Mutating a nanobody against a YlxR domain protein

The target was a YlxR domain-containing protein from Ruania, or possibly one domain of it: MSLSGGPVRTCVGCRVRTSRSSLVRLVTDPASTEAGMVSVVVDPSTSALGRGAWVHPHPDCLDRAITRRAIARALRVPVSAEYSRVVEWFDQNTA

The starting binder was this nanobody, numbered sequentially here rather than by an antibody scheme: QVQLVESGGGLVQAGGSLRLSCAASGRSFRLLVMAWFRQAPGKEREFVAAVNRDGSTNYADSVKGRFTISRDNAKNTVFLQMNSLKPEDTAVYYCAARASLDVTGSDESRYYWGQGTQVTVSS

Modelled complex:
Amino acid sequence: MSLSGGPVRTCVGCRVRTSRSSLVRLVTDPASTEAGMVSVVVDPSTSALGRGAWVHPHPDCLDRAITRRAIARALRVPVSAEYSRVVEWFDQNTA
Amino acid sequence: QVQLVESGGGLVQAGGSLRLSCAASGRSFRLLVMAWFRQAPGKEREFVAAVNRDGSTNYADSVKGRFTISRDNAKNTVFLQMNSLKPEDTAVYYCAARASLDVTGSDESRYYWGQGTQVTVSS
């Protein structure tokens, strides 16, 4: 639990509450919903409107978040949601 | 973007075996559902086998007991061991991947695809 005044979020993968600056925000890709298939994307600026899910920027937390359906639940999207763009972002932006 | 490269195809006599490999790019291979599809000349592409992120597998009925899909996350590689091959197995075999909860059989939408490798089984 946070003991300071800074913004705190829960990682949907490991469920640890931590500083928002330590997490990456995931959102629904608004362009993808027009085709009936929902894609999830990273919001690096954290400025996109709508619901967000927060996750540590490493593959273990992303794997848990997808497997537990936690991203779908947080974004209120179908369990069939597609995460390939998130995976690509993680490949390019995390160690 | 995930890049997939198949290998191991070739010509084999009926009753023989082949092992297909698919190398995937990127550091997030373990997050992908990996699958094999095949397409015979003049036919629609059909599902062959899939391996989920947790290692669980699904097979088309036509290959159960003869084919085994497996993955090696350390090497970013998925395999298809094909035993007891029949002329009906002649096709181009495609490696496929997607980042979703599970594979739902023959649904081809949202897969990344390899270029394919030819398997020819002679009688």
């Amino acid at each position: 639990m946070s003991l300071s005044g800074g913004p705190v979020r829960t990682c949907v993968g490991c469920r640890v509450r931590t500083s928002r600056s330590s997490l990456v925000r995931l959102v629904t890709d608004p362009a993808s919903t027009e085709a009936g298939m929902v894609s999830v994307v990273v919001d690096p600026s954290t400025s996109a409107l709508g619901r967000g899910a927060w996750v540590h920027p490493h593959p273990d937390c992303l794997d848990r978040a997808i497997t537990r359906r936690a991203i779908a639940r947080a974004l209120r999207v179908p369990v069939s949601a597609e995460y390939s763009r998130v995976v690509e972002w993680f490949d390019q932006n995390t160690a | 973007q995930v890049q997939l490269v198949e290998s191991g195809g070739g010509l084999v006599q009926a009753g023989g075996s082949l092992r297909l490999s698919c190398a995937a790019s990127g550091r997030s291979f373990r997050l992908l559902v990996m699958a094999w599809f095949r397409q015979a000349p003049g036919k629609e592409r059909e599902f062959v086998a899939a391996v989920n992120r947790d290692g669980s597998t699904n097979y088309a009925d036509s290959v159960k007991g003869r084919f085994t899909i497996s993955r090696d996350n350390a090497k970013n590689t998925v395999f298809l061991q094909m035993n007891s091959l029949k002329p009906e197995d002649t096709a181009v075999y495609y490696c496929a991947a997607r980042a979703s909860l599970d594979v739902t059989g023959s649904d081809e939408s949202r897969y990344y695809w390899g270029q394919g490798t030819q398997v020819t089984v002679s009688s």

The site spanned two target helices and nearby loops, with greasy residues such as Leu62, Ile66 and Val87 set among acidic ones such as Asp63 and Asp91. The nanobody approached it with all three binding loops, CDR1, CDR2 and CDR3. All structures and effects on binding described here came from computer prediction, with no laboratory measurement.

The first mutant put serine in place of Arg27 in CDR1 and threonine in place of Ala99 in CDR3. It underperformed the starting design in silico and had no reliable docked position. Arg27 had hydrogen-bonded to the backbone of target Thr94, probably beyond serine's reach. Ala99 had paired backbone to backbone with target Tyr83, a close approach that a branched side chain might disturb.

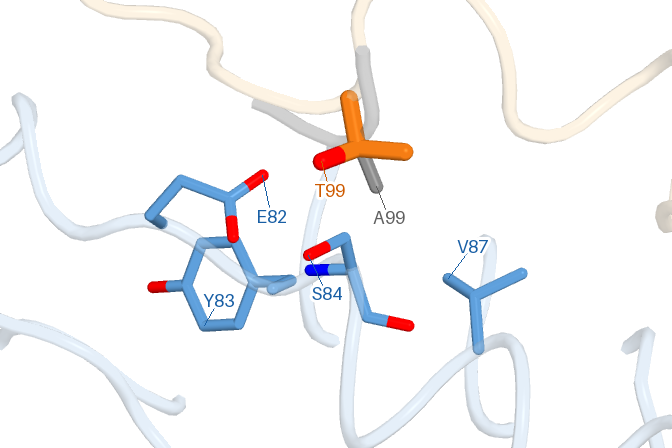
Threonine in place of Ala99 near target Tyr83 and Ser84, with the old side chain gray, the new one orange and target residues blue. Here and below, any dashes link polar atoms that lie close in one sampled model; only those that persist from model to model count as bonds in the text.

Methionine in place of Arg30, with arginine in place of Ser100, ranked lower than the start. Arg30 had formed a salt bridge with target Asp60, which neutral methionine cannot do, while Ser100 had only grazed target Ala81 and Tyr83. The mutant's placement was uncertain, so its new contacts could not be read.

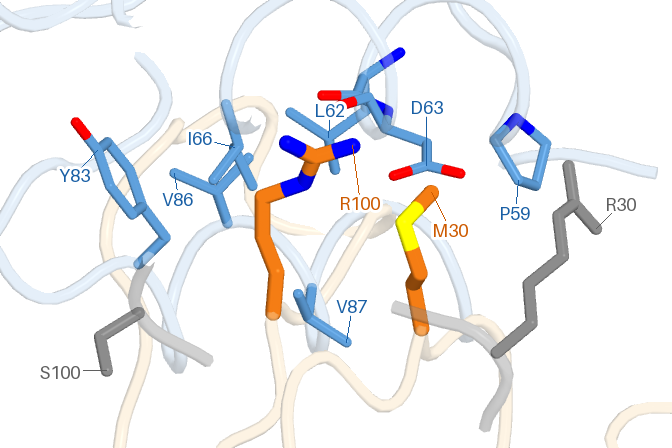
Arginine at 100 and methionine at 30, overlaid on the earlier pose near target Leu62, Asp63 and Tyr83.

With valine in place of Leu31 and glycine in place of Ser100, predicted binding was reduced and the docking was unresolved. Leu31 had rested against target Leu62, Asp63 and Val87. The shorter valine may have covered that patch less well, though glycine's flexibility could also have contributed.

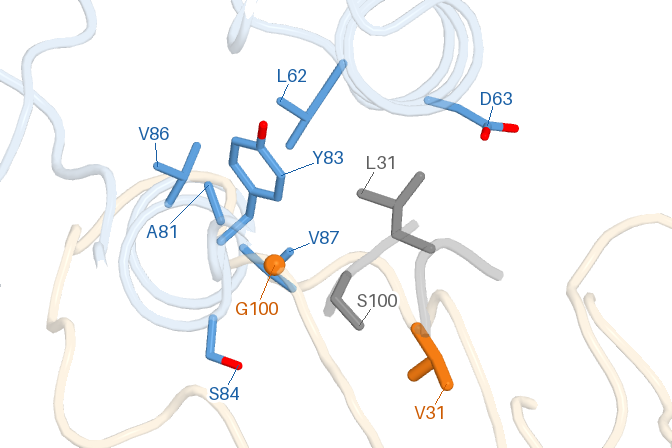
Valine at 31 and glycine at 100, overlaid on the earlier pose near target Leu62, Tyr83 and Val87.

Lysine in place of Leu31 and isoleucine in place of Ala99 were together predicted to be damaging. No dependable complex emerged. Lysine would have brought a charge to a partly greasy patch, and isoleucine would have added bulk where alanine lay against target Tyr83 and Ser84.

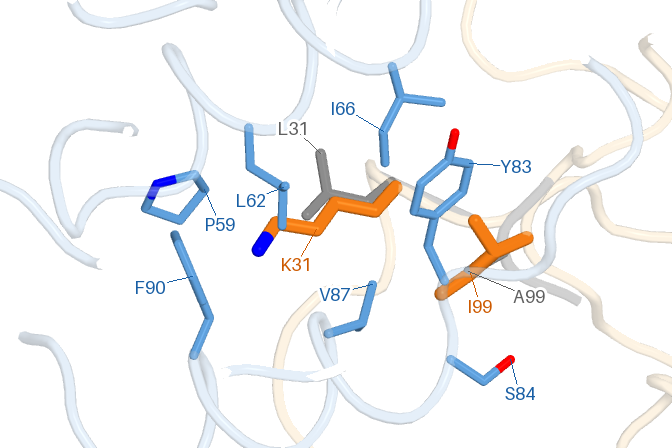
Lysine at 31 and isoleucine at 99, overlaid on the earlier pose near target Leu62, Tyr83 and Val87.

A mutant with arginine in place of Gly26 and lysine in place of Ser28 was inferior by the score, and its orientation was unclear. Gly26 had brushed target Asp91, and Ser28 had hydrogen-bonded to it through both backbone and side chain. Positive charges beside an aspartate look attractive, but long side chains may not reproduce such short-range geometry.

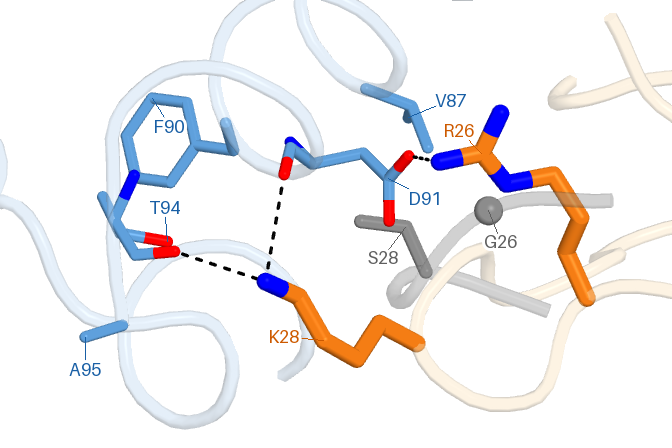
Lysine at 28 and arginine at 26 near target Asp91 and Thr94.

Tyrosine in place of Leu32, combined with isoleucine in place of Ala99, also ranked lower. Leu32 had made only glancing contact with target Val87. Both replacements were bulkier and may have crowded the approach to target Tyr83 through Val87, although the structure was too uncertain to show it.

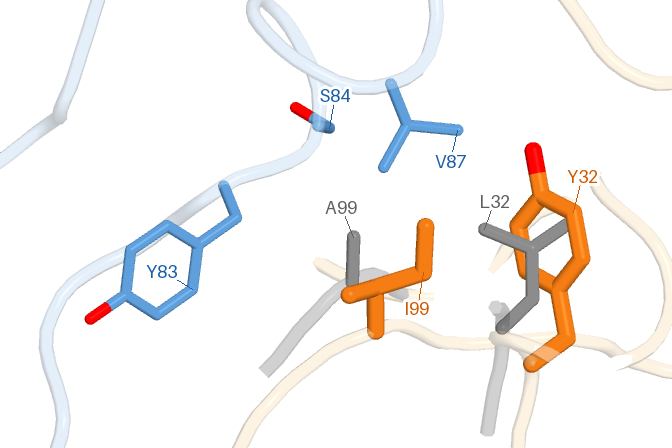
Isoleucine at 99 and tyrosine at 32 near target Tyr83, Ser84 and Val87.

Next came asparagine in place of Leu31, leucine in place of Ala99 and methionine in place of Tyr112. This mutant underperformed in silico, without a settled binding mode. It made the greasy contact at 31 polar, enlarged residue 99 again and removed the ring that had leaned on target Ser84. Any of these could have been responsible.

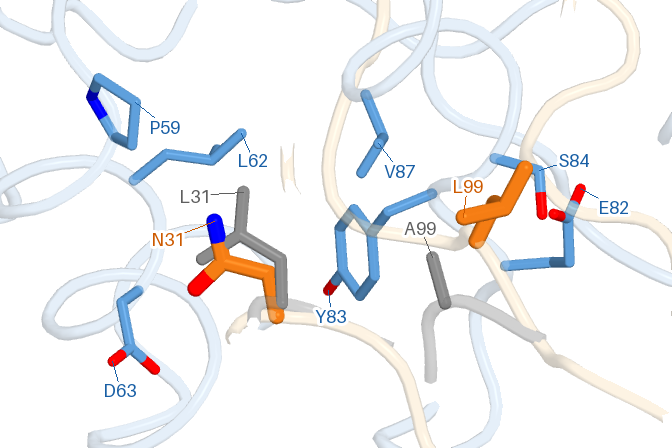
Leucine at 99 and asparagine at 31, overlaid on the earlier pose near target Leu62, Tyr83 and Ser84.

Lysine in place of Gly26 and methionine in place of Ser100 reduced predicted binding and left the docking in doubt. Both original residues had been marginal to the interface, near target Asp91 and Tyr83 respectively, so lost contacts did not explain the result.

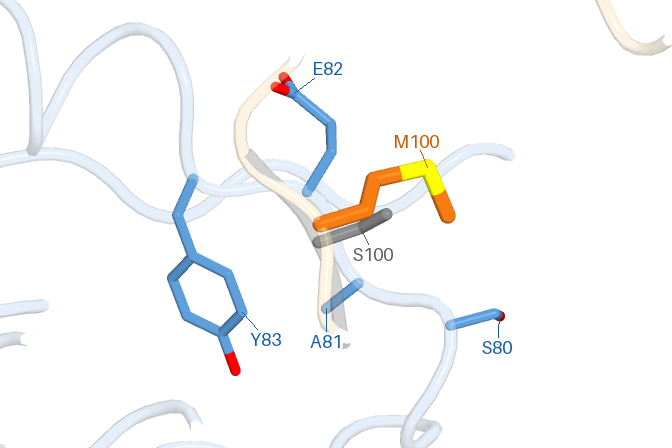
Methionine in place of Ser100 near target Ala81 and Tyr83.

Isoleucine in place of Leu31, proline in place of Leu101 and phenylalanine in place of Ser106 ranked lower together, with no trustworthy placement. Leu101 had lain against target Arg69, and proline may have constrained CDR3. Isoleucine changed the shape offered to target Leu62 and Val87, while Ser106 had had no steady partner. The starting sequence remained the best design so far.

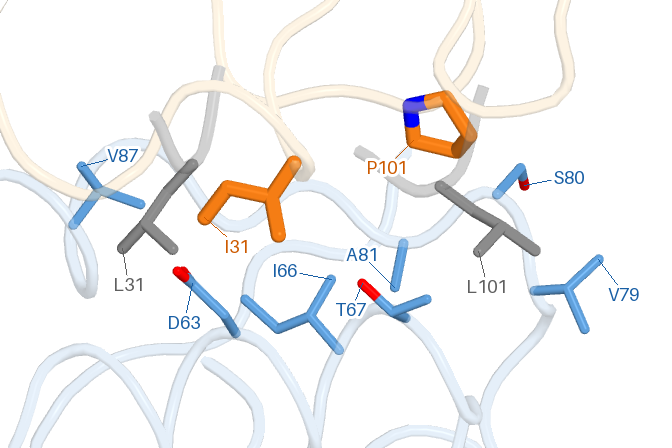
Isoleucine at 31 and proline at 101 near target Asp63, Ile66 and Val87.

Tyrosine in place of Phe29, with threonine in place of Leu101, outperformed the start in silico and became the best design so far. The nanobody shifted on the target. Phe29 had made no steady contact, but Tyr29 nestled among target Pro59, Leu62, Asp63, Val87 and Phe90 and hydrogen-bonded to Asp91. Tyrosine plausibly suited this spot because its ring could cover a greasy surface while its hydroxyl met a polar edge. Thr101 exchanged leucine's contact with target Arg69 for one with Ile66 and a hydrogen bond to the Val79 backbone.

The shift rearranged the rest of CDR1. Ser28 lost its bonds to target Asp91, and Leu31 left the interface. Arg27 traded its backbone bond to Asp91 for a salt bridge and gained hydrogen bonds to target Phe90 and Thr94. Neither mutation could be credited alone.

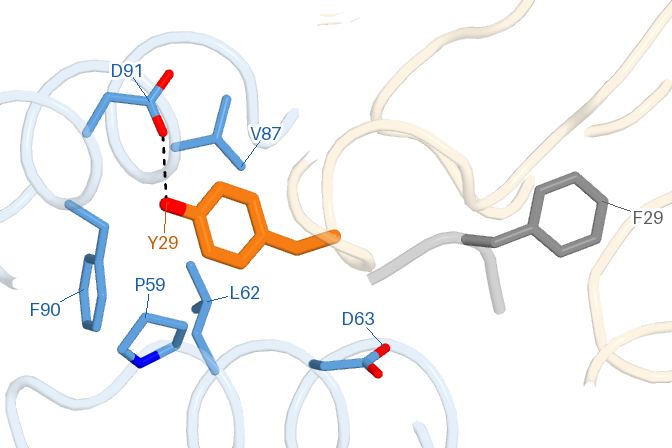
Tyrosine in place of Phe29 among target Pro59, Leu62, Val87, Phe90 and Asp91, with the old binder overlaid on the new pose.

On this new background, serine in place of Arg30 and glutamate in place of Asp102 were inferior by the score. Arg30 had by now formed a salt bridge with target Asp91, whereas serine merely skimmed Val87. Glu102 lay against target Ser80 just as aspartate had. Nearby, Arg27 lost its bond to the target Phe90 backbone but gained contact with Pro59. These changes did not establish which mutation was costly.

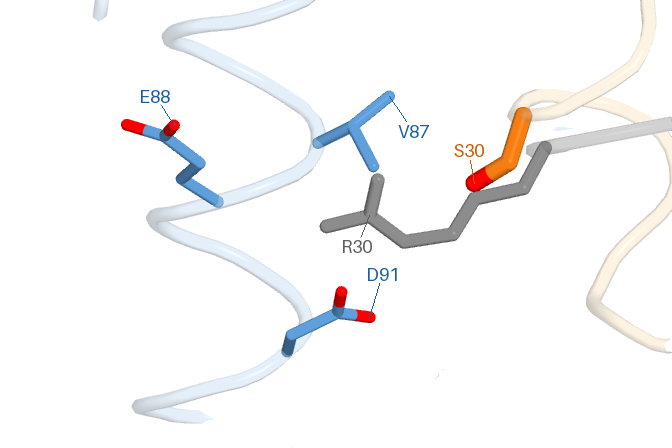
Serine in place of Arg30 near target Val87, Glu88 and Asp91.

Histidine in place of Arg27 and lysine in place of Arg53 were predicted to be severely damaging, and the complex became ill-defined. Arg27 had bonded to the backbones of target Phe90, Thr94 and Ala95 and paired with Asp91, a network that the shorter histidine was unlikely to span. Arg53, in CDR2, had formed a salt bridge with target Asp63. Lysine kept the charge but lacked arginine's broad, hydrogen-bonding tip.

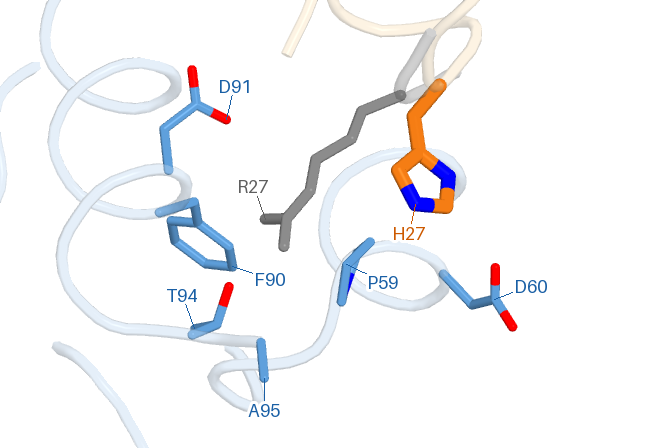
Histidine in place of Arg27 near target Phe90, Asp91, Thr94 and Ala95.

Phenylalanine in place of Leu31, with glutamate in place of Asp102, ranked far lower and could not be placed reliably. Leu31 no longer had a steady partner, and Asp102 had simply rested on target Ser80, so the contacts did not account for so large a drop. Both mutants carrying Glu102 had lost ground, casting some suspicion on the longer acid.

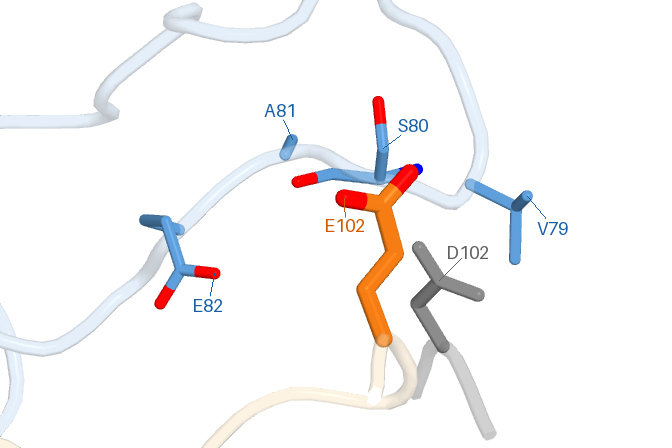
Glutamate in place of Asp102, overlaid on the earlier pose near target Ser80 and Ala81.

Serine in place of Asn52, glycine in place of Ser100 and phenylalanine in place of Ser106 greatly improved predicted binding, and all were kept in the best design so far. Their own contacts explained little. Ser52 lost asparagine's faint touch on target Arg69, Gly100 only grazed Ile66 and Tyr83, and Phe106 had no steady partner.

Elsewhere, Tyr29 added a hydrogen bond to the target Asp91 backbone and Leu32 settled against Thr67, while Arg27 gave up its salt bridge and its bond to Ala95. The loops may have seated better, perhaps helped by glycine's flexibility. Yet Gly100 and Phe106 had each appeared in a lower-ranking mutant of the start, so any benefit seemed to depend on context.

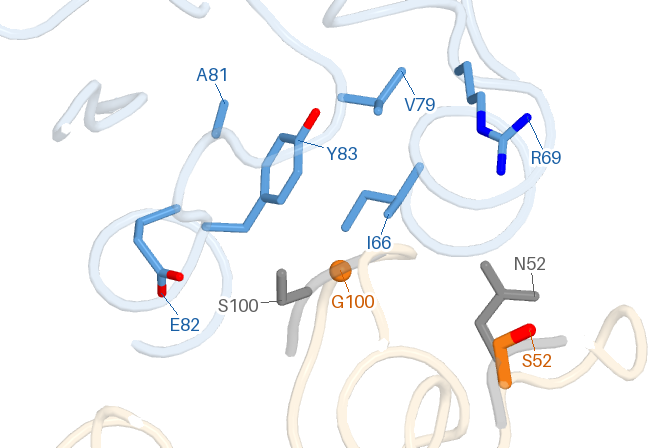
Glycine at 100 and serine at 52 near target Ile66, Arg69 and Tyr83.

Methionine in place of Tyr29 and histidine in place of Thr101 underperformed heavily in silico, with no clear docking. Methionine was greasy but offered neither a ring for target Leu62, Val87 and Phe90 nor a hydroxyl for Asp91. Histidine may also have been too large where threonine met target Ile66.

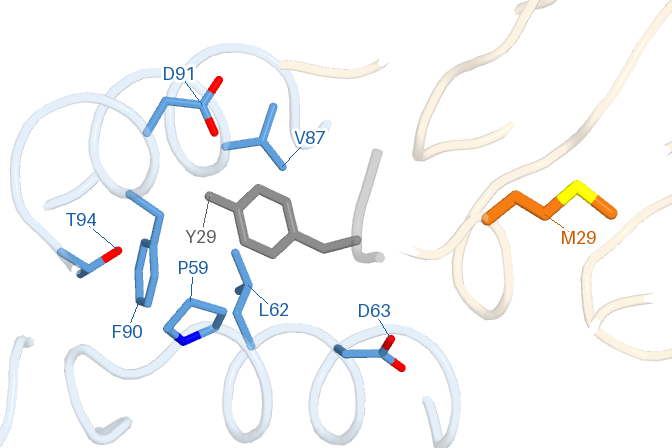
Methionine in place of Tyr29, overlaid on the earlier pose near target Leu62, Phe90 and Asp91.

Serine in place of Arg30, with phenylalanine in place of Leu31, was superior by the score and became the best design so far. The contacts did not show why. Arg30's salt bridge with target Asp91 disappeared, Ser30 just brushed Val87, and residue 31 still had no steady partner. That salt bridge was evidently dispensable here. Each mutation had fared worse alongside Glu102, which added to the suspicion of glutamate, though the background had also changed.

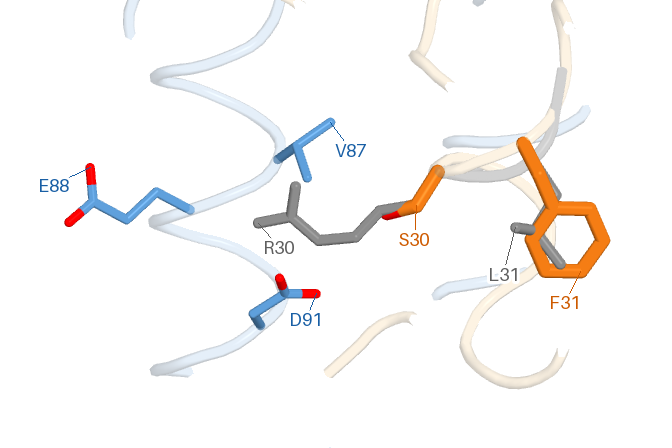
Serine at 30 and phenylalanine at 31 near target Val87, Glu88 and Asp91.

Phenylalanine in place of Tyr29 and leucine in place of Thr101 restored the starting residues at both positions. Predicted binding was sharply reduced, and the pose became unreliable. Tyr29 had hydrogen-bonded to target Asp91, while Thr101 by now touched Ile66, Thr67 and Arg69 and hydrogen-bonded to Arg69. Both replacements lacked a hydroxyl, suggesting that greasy contact alone was not enough.

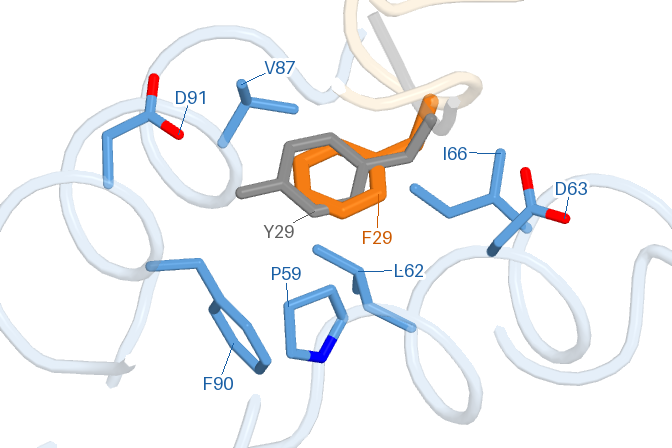
Phenylalanine in place of Tyr29 near target Leu62, Phe90 and Asp91.

Histidine in place of Ser28, together with phenylalanine in place of Tyr29, was far inferior by the score. Ser28 had found a new hydrogen bond with target Asp63, which a bulky histidine might not preserve, and residue 29 again lacked its hydroxyl. With the docking unresolved, the two effects could not be separated.

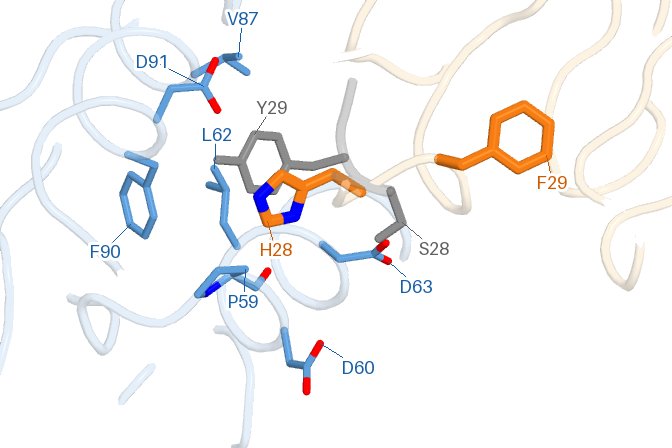
Phenylalanine at 29 and histidine at 28, overlaid on the earlier pose near target Asp63, Phe90 and Asp91.

Phenylalanine in place of Tyr29, paired with proline in place of Glu108, ranked far lower and gave no credible complex. Glu108 had made no steady contact, although proline could have distorted CDR3. Every mutant that gave up Tyr29 had dropped steeply, whatever accompanied the change. The simplest inference was that its hydroxyl mattered, though it was never removed alone.

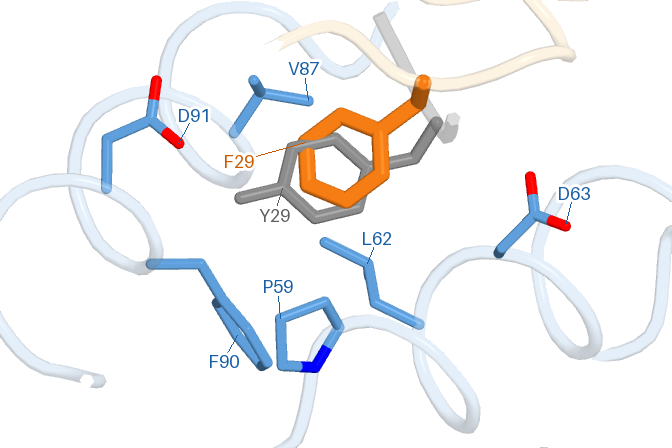
Phenylalanine in place of Tyr29 beside target Pro59, Val87 and Asp91.

The best design overall carried Tyr29, Ser30, Phe31, Ser52, Gly100, Thr101 and Phe106. It far outperformed the start in silico and had a confidently predicted interface. Its sequence was: QVQLVESGGGLVQAGGSLRLSCAASGRSYSFLVMAWFRQAPGKEREFVAAVSRDGSTNYADSVKGRFTISRDNAKNTVFLQMNSLKPEDTAVYYCAARAGTDVTGFDESRYYWGQGTQVTVSS

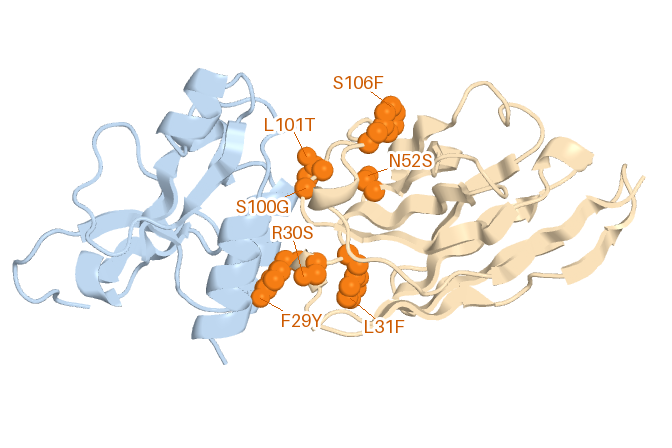
The final complex, with the target pale blue, the binder pale orange and side chains that differ from the start as orange spheres.

For this target, the predictions favor an interface centered on tyrosine at binder position 29, with a ring to cover target Pro59, Leu62, Val87 and Phe90 and a hydroxyl for Asp91. Around it they favor a long arginine at 27 to reach the backbones of target Phe90 and Thr94, and serine at 28 and arginine at 53 to engage target Asp63. Toward target Ile66, Thr67 and Arg69, they favor a small hydrogen-bonding threonine at 101, with binder Leu32 adding greasy contact. Binder Asp102 and Arg110 complete the edge against target Ser80 and Glu82.

The predictions also favor small residues at 99 and 100. They argue against replacing Tyr29 with a purely greasy side chain, shortening Arg27, enlarging Ser28 or lengthening Asp102, and the mutants with a new proline in CDR3 fared poorly too. Since mutations were always made in combination, these preferences remain inferences, and the roles of Ser30, Phe31, Ser52 and Phe106 remain unexplained by their contacts.